Designing a minibinder against the polymeric-immunoglobulin receptor

The target was the polymeric-immunoglobulin receptor, represented by this sequence: KSPIFGPEEVNSVEGNSVSITCYYPPTSVNRHTRKYWCRQGARGGCITLISSEGYVSSKYAGRANLTNFPENGTFVVNIAQLSQDDSGRYKCGLGINSRGLSFDVSLEVLEHHHHHH

The starting minibinder had this sequence: EDFEDLSEEELEEKKDELYERFKEIGKEAYDEYKDSLDDADSEEEKEDALKMFKHEFKASAKRELRRIRKYGDLEKYLEEDLDDFEEYIKEMVQ

Predicted starting complex, target first:
Amino acid sequence: KSPIFGPEEVNSVEGNSVSITCYYPPTSVNRHTRKYWCRQGARGGCITLISSEGYVSSKYAGRANLTNFPENGTFVVNIAQLSQDDSGRYKCGLGINSRGLSFDVSLEVLEHHHHHH
Amino acid sequence: EDFEDLSEEELEEKKDELYERFKEIGKEAYDEYKDSLDDADSEEEKEDALKMFKHEFKASAKRELRRIRKYGDLEKYLEEDLDDFEEYIKEMVQ
Repeated sequence: KSPIFGPEEVNSVEGNSVSITCYYPPTSVNRHTRKYWCRQGARGGCITLISSEGYVSSKYAGRANLTNFPENGTFVVNIAQLSQDDSGRYKCGLGINSRGLSFDVSLEVLEHHHHHH
Repeated sequence: EDFEDLSEEELEEKKDELYERFKEIGKEAYDEYKDSLDDADSEEEKEDALKMFKHEFKASAKRELRRIRKYGDLEKYLEEDLDDFEEYIKEMVQ
């Protein structure tokens, strides 16, 4: 059971932006620990896409940011210009991707035509 | 923990402990690199995995160095060697 909390499922549409808020207990250690957003792979790894240490993957270059709000015990990942390729399972968390505190997030990005009815 | 009034022998011992911390940090970063390579499907993704490894190792090592600022000269010395430590760790964990 992880003390990290966020949205279990996030749904969006191609071209839109999404903001993912992840919560952590704002202890001194947690406020200063690395925050990350990673994509879960088929073999159990989790590939960092963006971190509070300044890393941004090529896939996110120019369209994402991660902002930490230590007094509130939160950080927010903003991702713009979503495509269906952004659909997947992710983790937001503190420390090391697979061994630290994390929360699983499922992101589903639908084609633009699907949200018209 | 007080690091300011260490003898030369105590400082060398703390330096050795810091090197072991860097090796641990390097192994963790390298494991994440290998996981990223296992899931990489393109040259761009492979290049991203290497960039991530270098970035995460340096960021983690610098954070550890800042925690021990009381060792002033040691911090400056070790920070200048981070590129060498990255290559050393990459070779050591293979």

All structures and judgments of binding given here were predicted by computer, and none was measured.

The first design carried Ala59→Tyr + Arg63→Tyr, both in the binder's second helix. Ala59 had rested against the target's Glu53, and Arg63 had formed a salt bridge with the same residue. The double mutant underperformed the starting design in silico and was dropped. It could not be placed on the target with confidence. Losing the charge pair or crowding the site with two large rings could have been responsible, but the mutations were not tested separately.

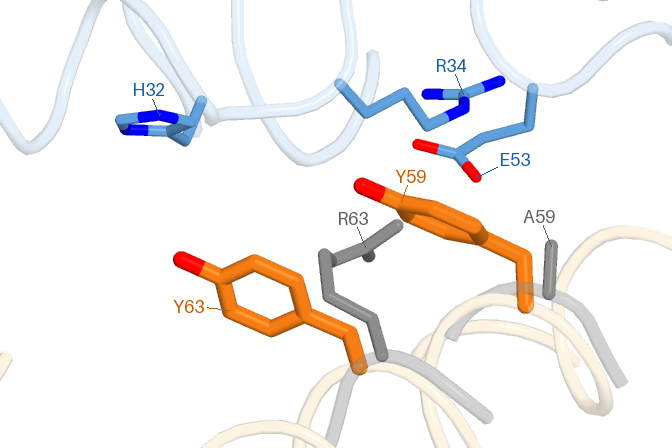
Ala59→Tyr + Arg63→Tyr laid onto the earlier pose, with old side chains in gray, new ones in orange, and target His32, Arg34 and Glu53 in blue. Throughout, dashed lines are the polar contacts of just the one model drawn; the text counts only contacts that most of the models share.

The next design combined Asp35→Pro + Lys51→Leu. Asp35, in the first helix, had lain against the target's Gly45, while Lys51, in the second, had grazed the target's Tyr55 and Ser58. The pair was predicted to be damaging, so the starting design stood. No reliable binding mode emerged. Proline lacks the backbone hydrogen that holds a helix together and may have distorted the first helix, although the loss of the lysine could also have mattered.

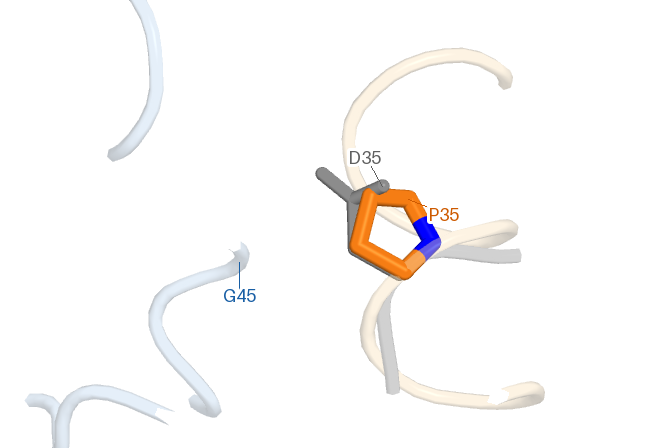
Asp35→Pro beside the target's Gly45.

His55→Val changed a second-helix residue that had contacted the target's Glu53, Gly54 and Tyr55. This mutation was expected to help, and it gave the best design so far. Valine kept the contacts with Gly54 and Tyr55 but no longer reached Glu53. Nearby, binder Lys51 gained a hydrogen bond to the backbone of target Val56, and binder Glu56 met target Tyr55. A compact hydrophobic side chain probably let the helix settle more snugly against this target loop.

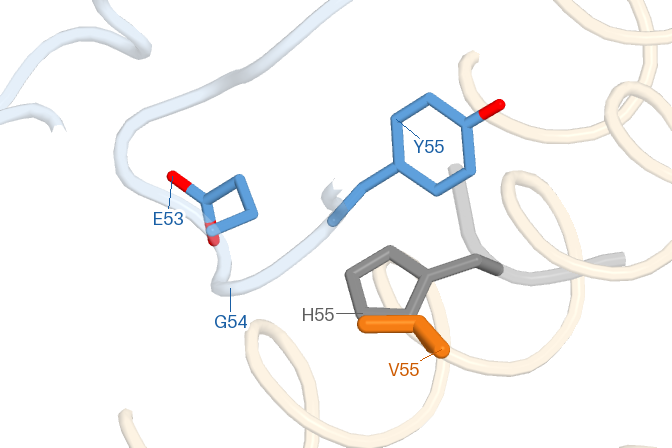
His55→Val with the target's Glu53, Gly54 and Tyr55.

With Val55 carried forward, Asp48→Asn was tried in the second helix. Asp48 had lain against the target's Ser57 and Ser58, hydrogen bonding to both the backbone and the side chain of Ser58, and had made a backbone hydrogen bond with target Tyr55. The result was expected to be a weaker binder and was not kept. The binder shifted, Asn48 merely touched Tyr55, and binder Lys51 lost its hold on the same loop. Asparagine has nearly the shape of aspartate, which suggests that the charged carboxylate, with two oxygens accepting hydrogen bonds, was what suited this site.

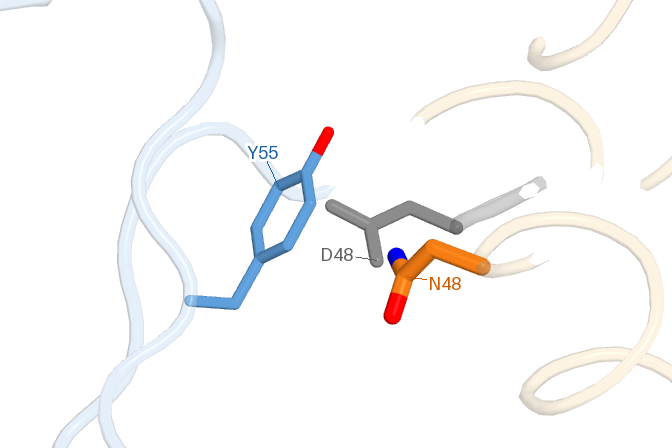
Asp48→Asn near the target's Tyr55, with the old binder laid onto the new pose.

Asp48→Glu replaced the same aspartate, with its hydrogen bonds to the target's Tyr55 and Ser58. In silico it underperformed the best design so far by a wide margin. The model offered no dependable complex. Since glutamate keeps the charge but adds a methylene group, the site appeared to need the right reach as well as the right chemistry.

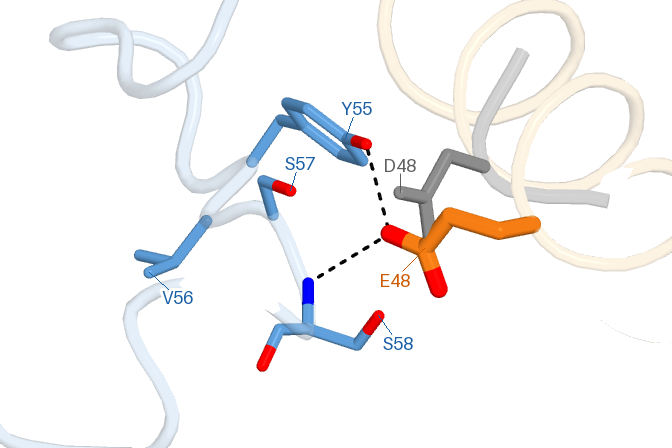
Asp48→Glu with the target's Tyr55, Val56, Ser57 and Ser58.

Glu28→Asp shortened a first-helix side chain that had only brushed the target's Ile96. The mutation was predicted to be severely damaging and was discarded. The binder's position on the target became uncertain, a result that so light a contact did not explain.

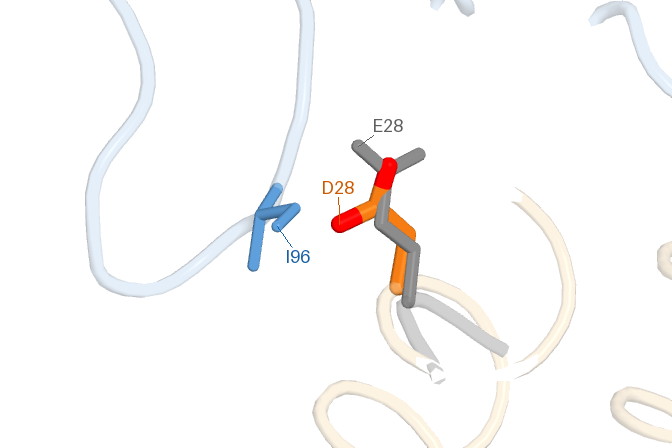
Glu28→Asp laid onto the earlier pose, near the target's Ile96.

Glu45→Leu altered a second-helix residue that had formed a salt bridge with the target's Lys59. It was expected to hurt badly, and the glutamate stayed. No convincing arrangement of the two proteins was found. Leucine cannot pair with a lysine's positive charge, so the missing salt bridge was the likely cause.

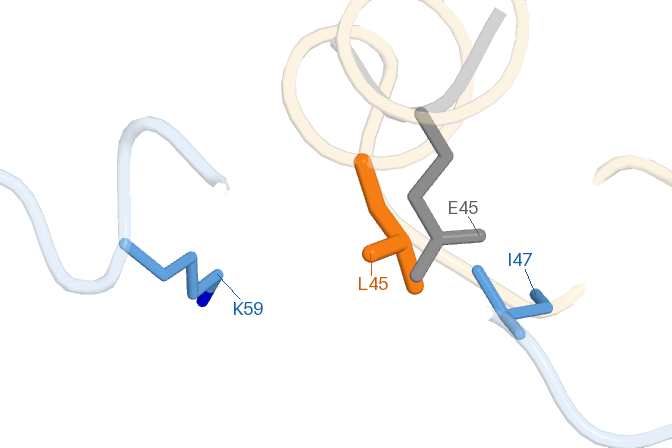
Glu45→Leu with the target's Ile47 and Lys59.

Glu32→Leu fell in the first helix, where the glutamate had leaned on the target's Ile96 and hydrogen bonded to the backbone of its Asn97. This design outperformed the best design so far in silico and took its place. Leu32 kept the Ile96 contact and gave up the hydrogen bond, while binder Asp39 gained one to the backbone of target Cys46. Removing a charge from beside the hydrophobic isoleucine may have been worth more than the lost bond.

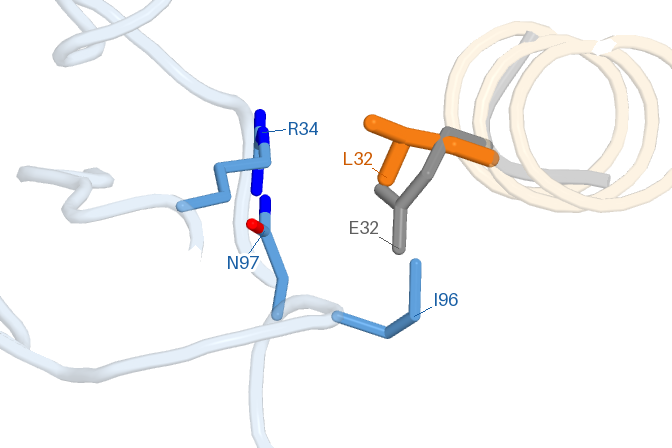
Glu32→Leu with the target's Arg34, Ile96 and Asn97.

On the binder now holding Leu32 and Val55, the next mutation was Glu56→Asp. From the second helix, Glu56 had made a salt bridge with the target's Arg34, hydrogen bonded to its Ser51, and touched its Glu53 and Tyr55. The change was predicted to be damaging and was left behind. Asp56 still paired with Arg34 but lost the other partners, and a new salt bridge from binder Asp31 to target Arg99 did not make up the difference. The shorter side chain apparently could not span the whole site.

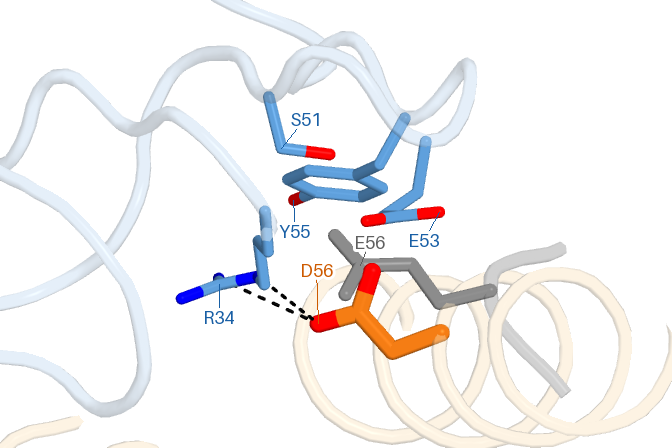
Glu56→Asp with the target's Arg34, Ser51, Glu53 and Tyr55.

Glu28→Asp was then tried with Leu32 present. As before, Glu28 had made only glancing contact with the target's Ile96. Here the mutation was predicted to be tolerated, with no clear gain, and it was not adopted. Asp28 lay against Ile96 and formed a salt bridge with target Arg99. The contrast with its earlier result showed that a mutation's predicted effect can depend on its neighbours.

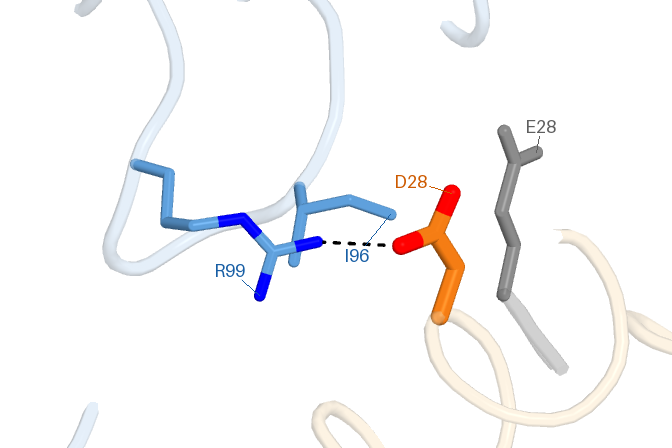
Glu28→Asp with the target's Ile96 and Arg99.

Asp48→Asn was also repeated in this background, where Asp48 still hydrogen bonded to the target's Tyr55 and Ser58. The variant was expected to be a much weaker binder than the best design so far. It gave no trustworthy bound structure, again suggesting that a neutral amide could not stand in for the carboxylate.

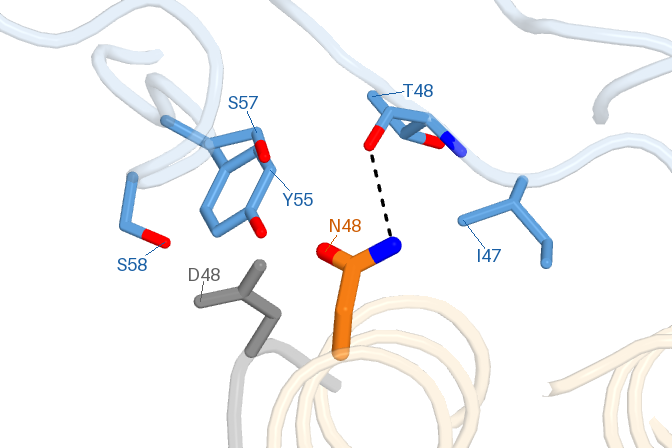
Asp48→Asn with the target's Ile47, Thr48, Tyr55, Ser57 and Ser58.

Leu32→Gly removed the first-helix side chain that had rested on the target's Ile96. The design performed about as well in silico as the best design so far, and leucine was retained. Gly32 had no consistent contact with the target. The earlier gain at this position may therefore have owed more to removing glutamate than to any packing by leucine.

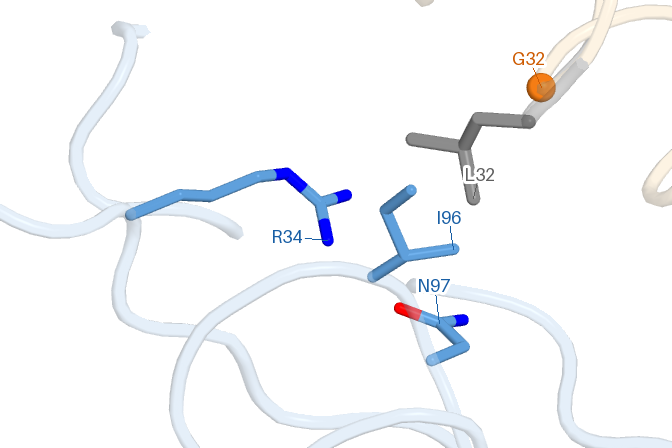
Leu32→Gly with the target's Arg34, Ile96 and Asn97.

Asp39→Tyr sat at the end of the first helix. The aspartate had touched the target's Gly45 and Ile47 and hydrogen bonded to the backbone of its Cys46. The mutation was predicted to be advantageous, and Tyr39 joined Leu32 and Val55 in the best design so far. The tyrosine spread across target Arg43, Gly44, Gly45 and Ile47 and made a backbone hydrogen bond with Arg43. Glycines leave a strand's backbone exposed, and a broad aromatic ring probably covered that surface better than a small acid did.

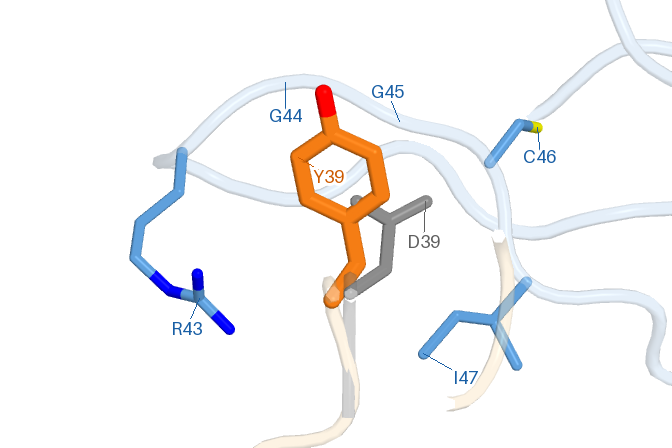
Asp39→Tyr along the target's Arg43, Gly44, Gly45, Cys46 and Ile47.

Another design paired Ala40→Trp + Ala59→Lys. Ala40, in the loop after the first helix, had made a backbone hydrogen bond with the target's Arg43, and Ala59 had just reached the target's Glu53. Together the mutations were expected to hurt greatly, and neither was kept. The complex could not be modelled reliably. Either larger side chain may have lacked room, but their effects could not be separated.

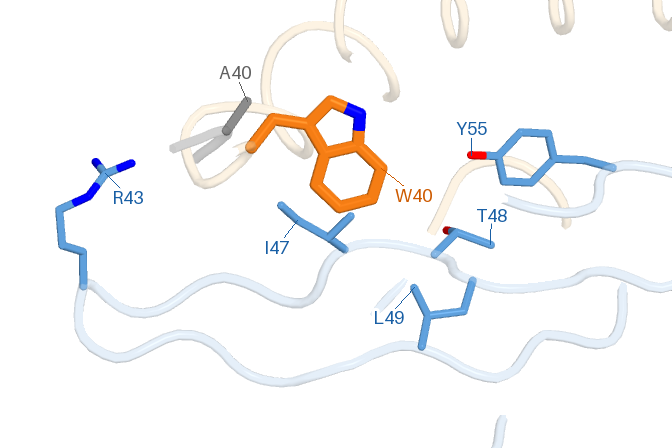
Ala40→Trp laid onto the earlier pose, with the target's Arg43, Ile47, Thr48, Leu49 and Tyr55.

Asp48→Gln + Lys51→Pro changed two second-helix residues. Asp48 had held its hydrogen bonds to the target's Tyr55 and Ser58, and Lys51 had lain against that tyrosine. The design heavily underperformed in silico and was set aside. The binder moved, Gln48 hydrogen bonded only to Tyr55, and Pro51 made no lasting contact. Farther away, binder Tyr39 lost its hydrogen bond and binder Asp41 its salt bridge to target Arg43. Both the loss of the Ser58 bonds and a proline within the helix were plausible causes.

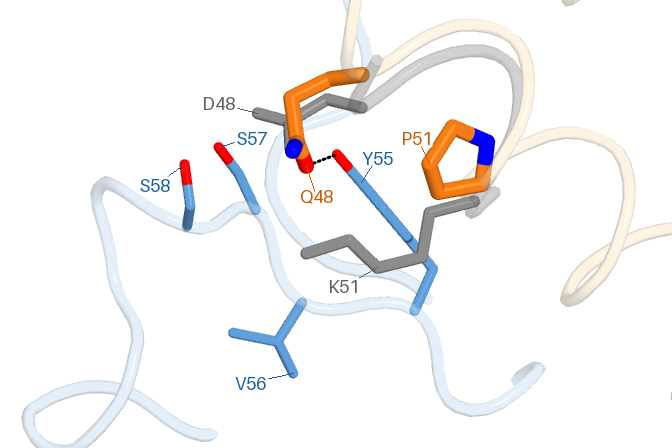
Asp48→Gln + Lys51→Pro with the target's Tyr55, Val56, Ser57 and Ser58.

Met52→Phe + Glu56→Asp also lay in the second helix. Met52 had nestled against the target's Thr48 and Tyr55, while Glu56 had engaged the target's Arg34, Ser51, Glu53 and Tyr55. This combination was expected to be a far weaker binder and was rejected. Its placement on the target was unresolved. Shortening Glu56 had already been unfavorable alone, and a rigid ring in place of flexible methionine may have added to the problem.

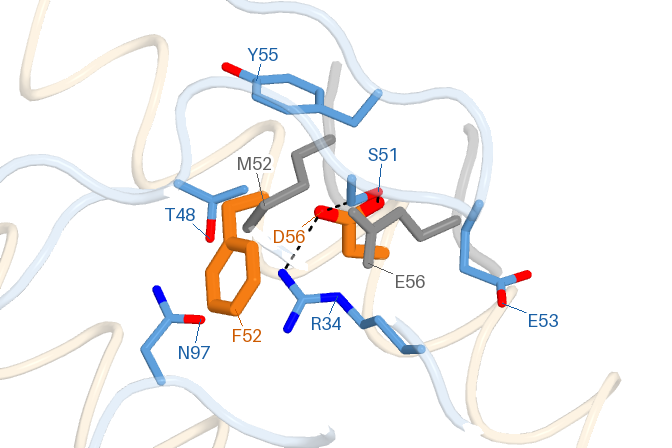
Met52→Phe + Glu56→Asp with the target's Arg34, Thr48, Ser51, Glu53, Tyr55 and Asn97.

Asp35→Glu + Gly72→Pro changed residues in the first and third helices, neither of which had been in steady contact with the target. The pair was expected to help, and both were carried into the best design so far. Glu35 lightly touched the target's Ile96, Asn97 and Ser98, while Pro72 stayed out of the interface. The longer acid may have suited that loop, or proline may have stiffened the binder, but these faint contacts did not explain the gain, and neither mutation could be credited alone.

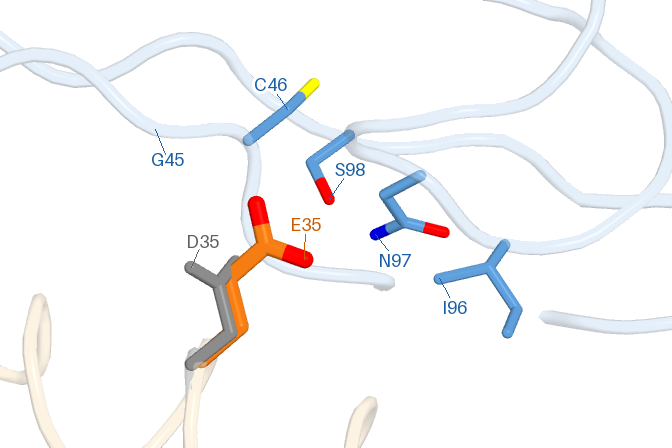
Asp35→Glu with the target's Gly45, Cys46, Ile96, Asn97 and Ser98.

Glu56→Asp was tried on this updated binder, in which Glu56 still reached the target's Arg34, Ser51, Glu53 and Tyr55. It was predicted to be strongly damaging, so glutamate remained. Asp56 kept only the salt bridge to Arg34. Binder Leu32 also lost contact with that arginine, and binder Ser60 lost a hydrogen bond to target Glu53. Once more, charge without sufficient length seemed inadequate.

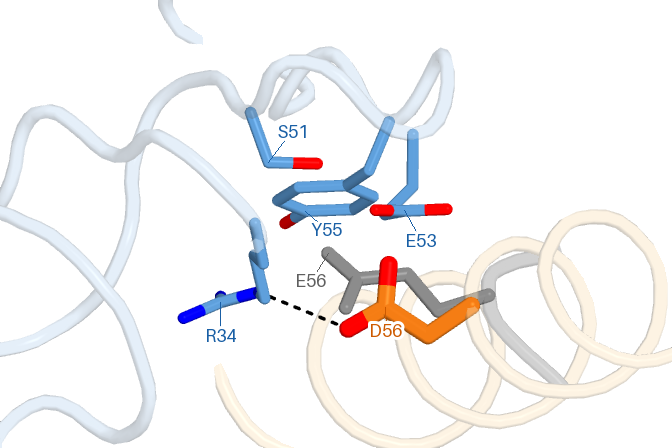
Glu56→Asp beside the target's Arg34, Ser51, Glu53 and Tyr55.

The best design overall carried Glu32→Leu + Asp35→Glu + Asp39→Tyr + His55→Val + Gly72→Pro. It far outperformed the starting design in silico, and its interface was predicted with confidence.

Its sequence was: EDFEDLSEEELEEKKDELYERFKEIGKEAYDLYKESLDYADSEEEKEDALKMFKVEFKASAKRELRRIRKYPDLEKYLEEDLDDFEEYIKEMVQ

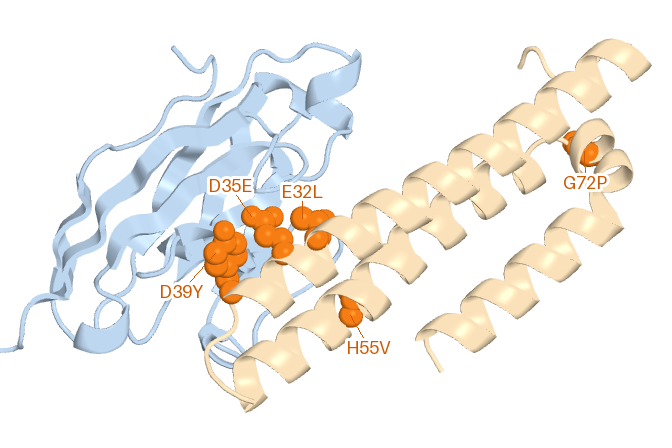
The whole final complex, with the target in pale blue, the binder in pale orange, and side chains that differ from the start as orange spheres.

For this target, the predictions favored three well-placed acids on the binder's second helix. Glu45 paired with target Lys59, Asp48 hydrogen bonded to target Ser58, and Glu56 spanned target Arg34 and Ser51. Length appeared to matter along with charge: position 48 preferred the short aspartate to both asparagine and glutamate, whereas position 56 preferred the longer glutamate. Among these acids, binder Lys51, Met52 and Val55 gathered around target Tyr55, with compact, hydrophobic valine favored over histidine at binder position 55. Farther along, binder Ala59, Ser60 and Arg63 met target Glu53.

On the first helix, the predictions favored an aromatic ring at position 39 to cover the target's glycine-rich stretch from Arg43 to Ile47, with the neighbouring binder backbone and Asp41 also holding Arg43. Position 32, beside target Ile96, did best uncharged, with leucine and glycine about equal. Binder Glu35 and Pro72 were supported only as a pair.

The predictions argued against neutralizing binder Glu45 or Asp48, lengthening Asp48, or shortening Glu56, and shortening Glu28 was at best neutral. Designs with proline at binder position 35 or 51, or with bulky replacements at positions 40, 52, 59 or 63, also fared poorly, although each of those mutations came with a second one and so remained only a suspect.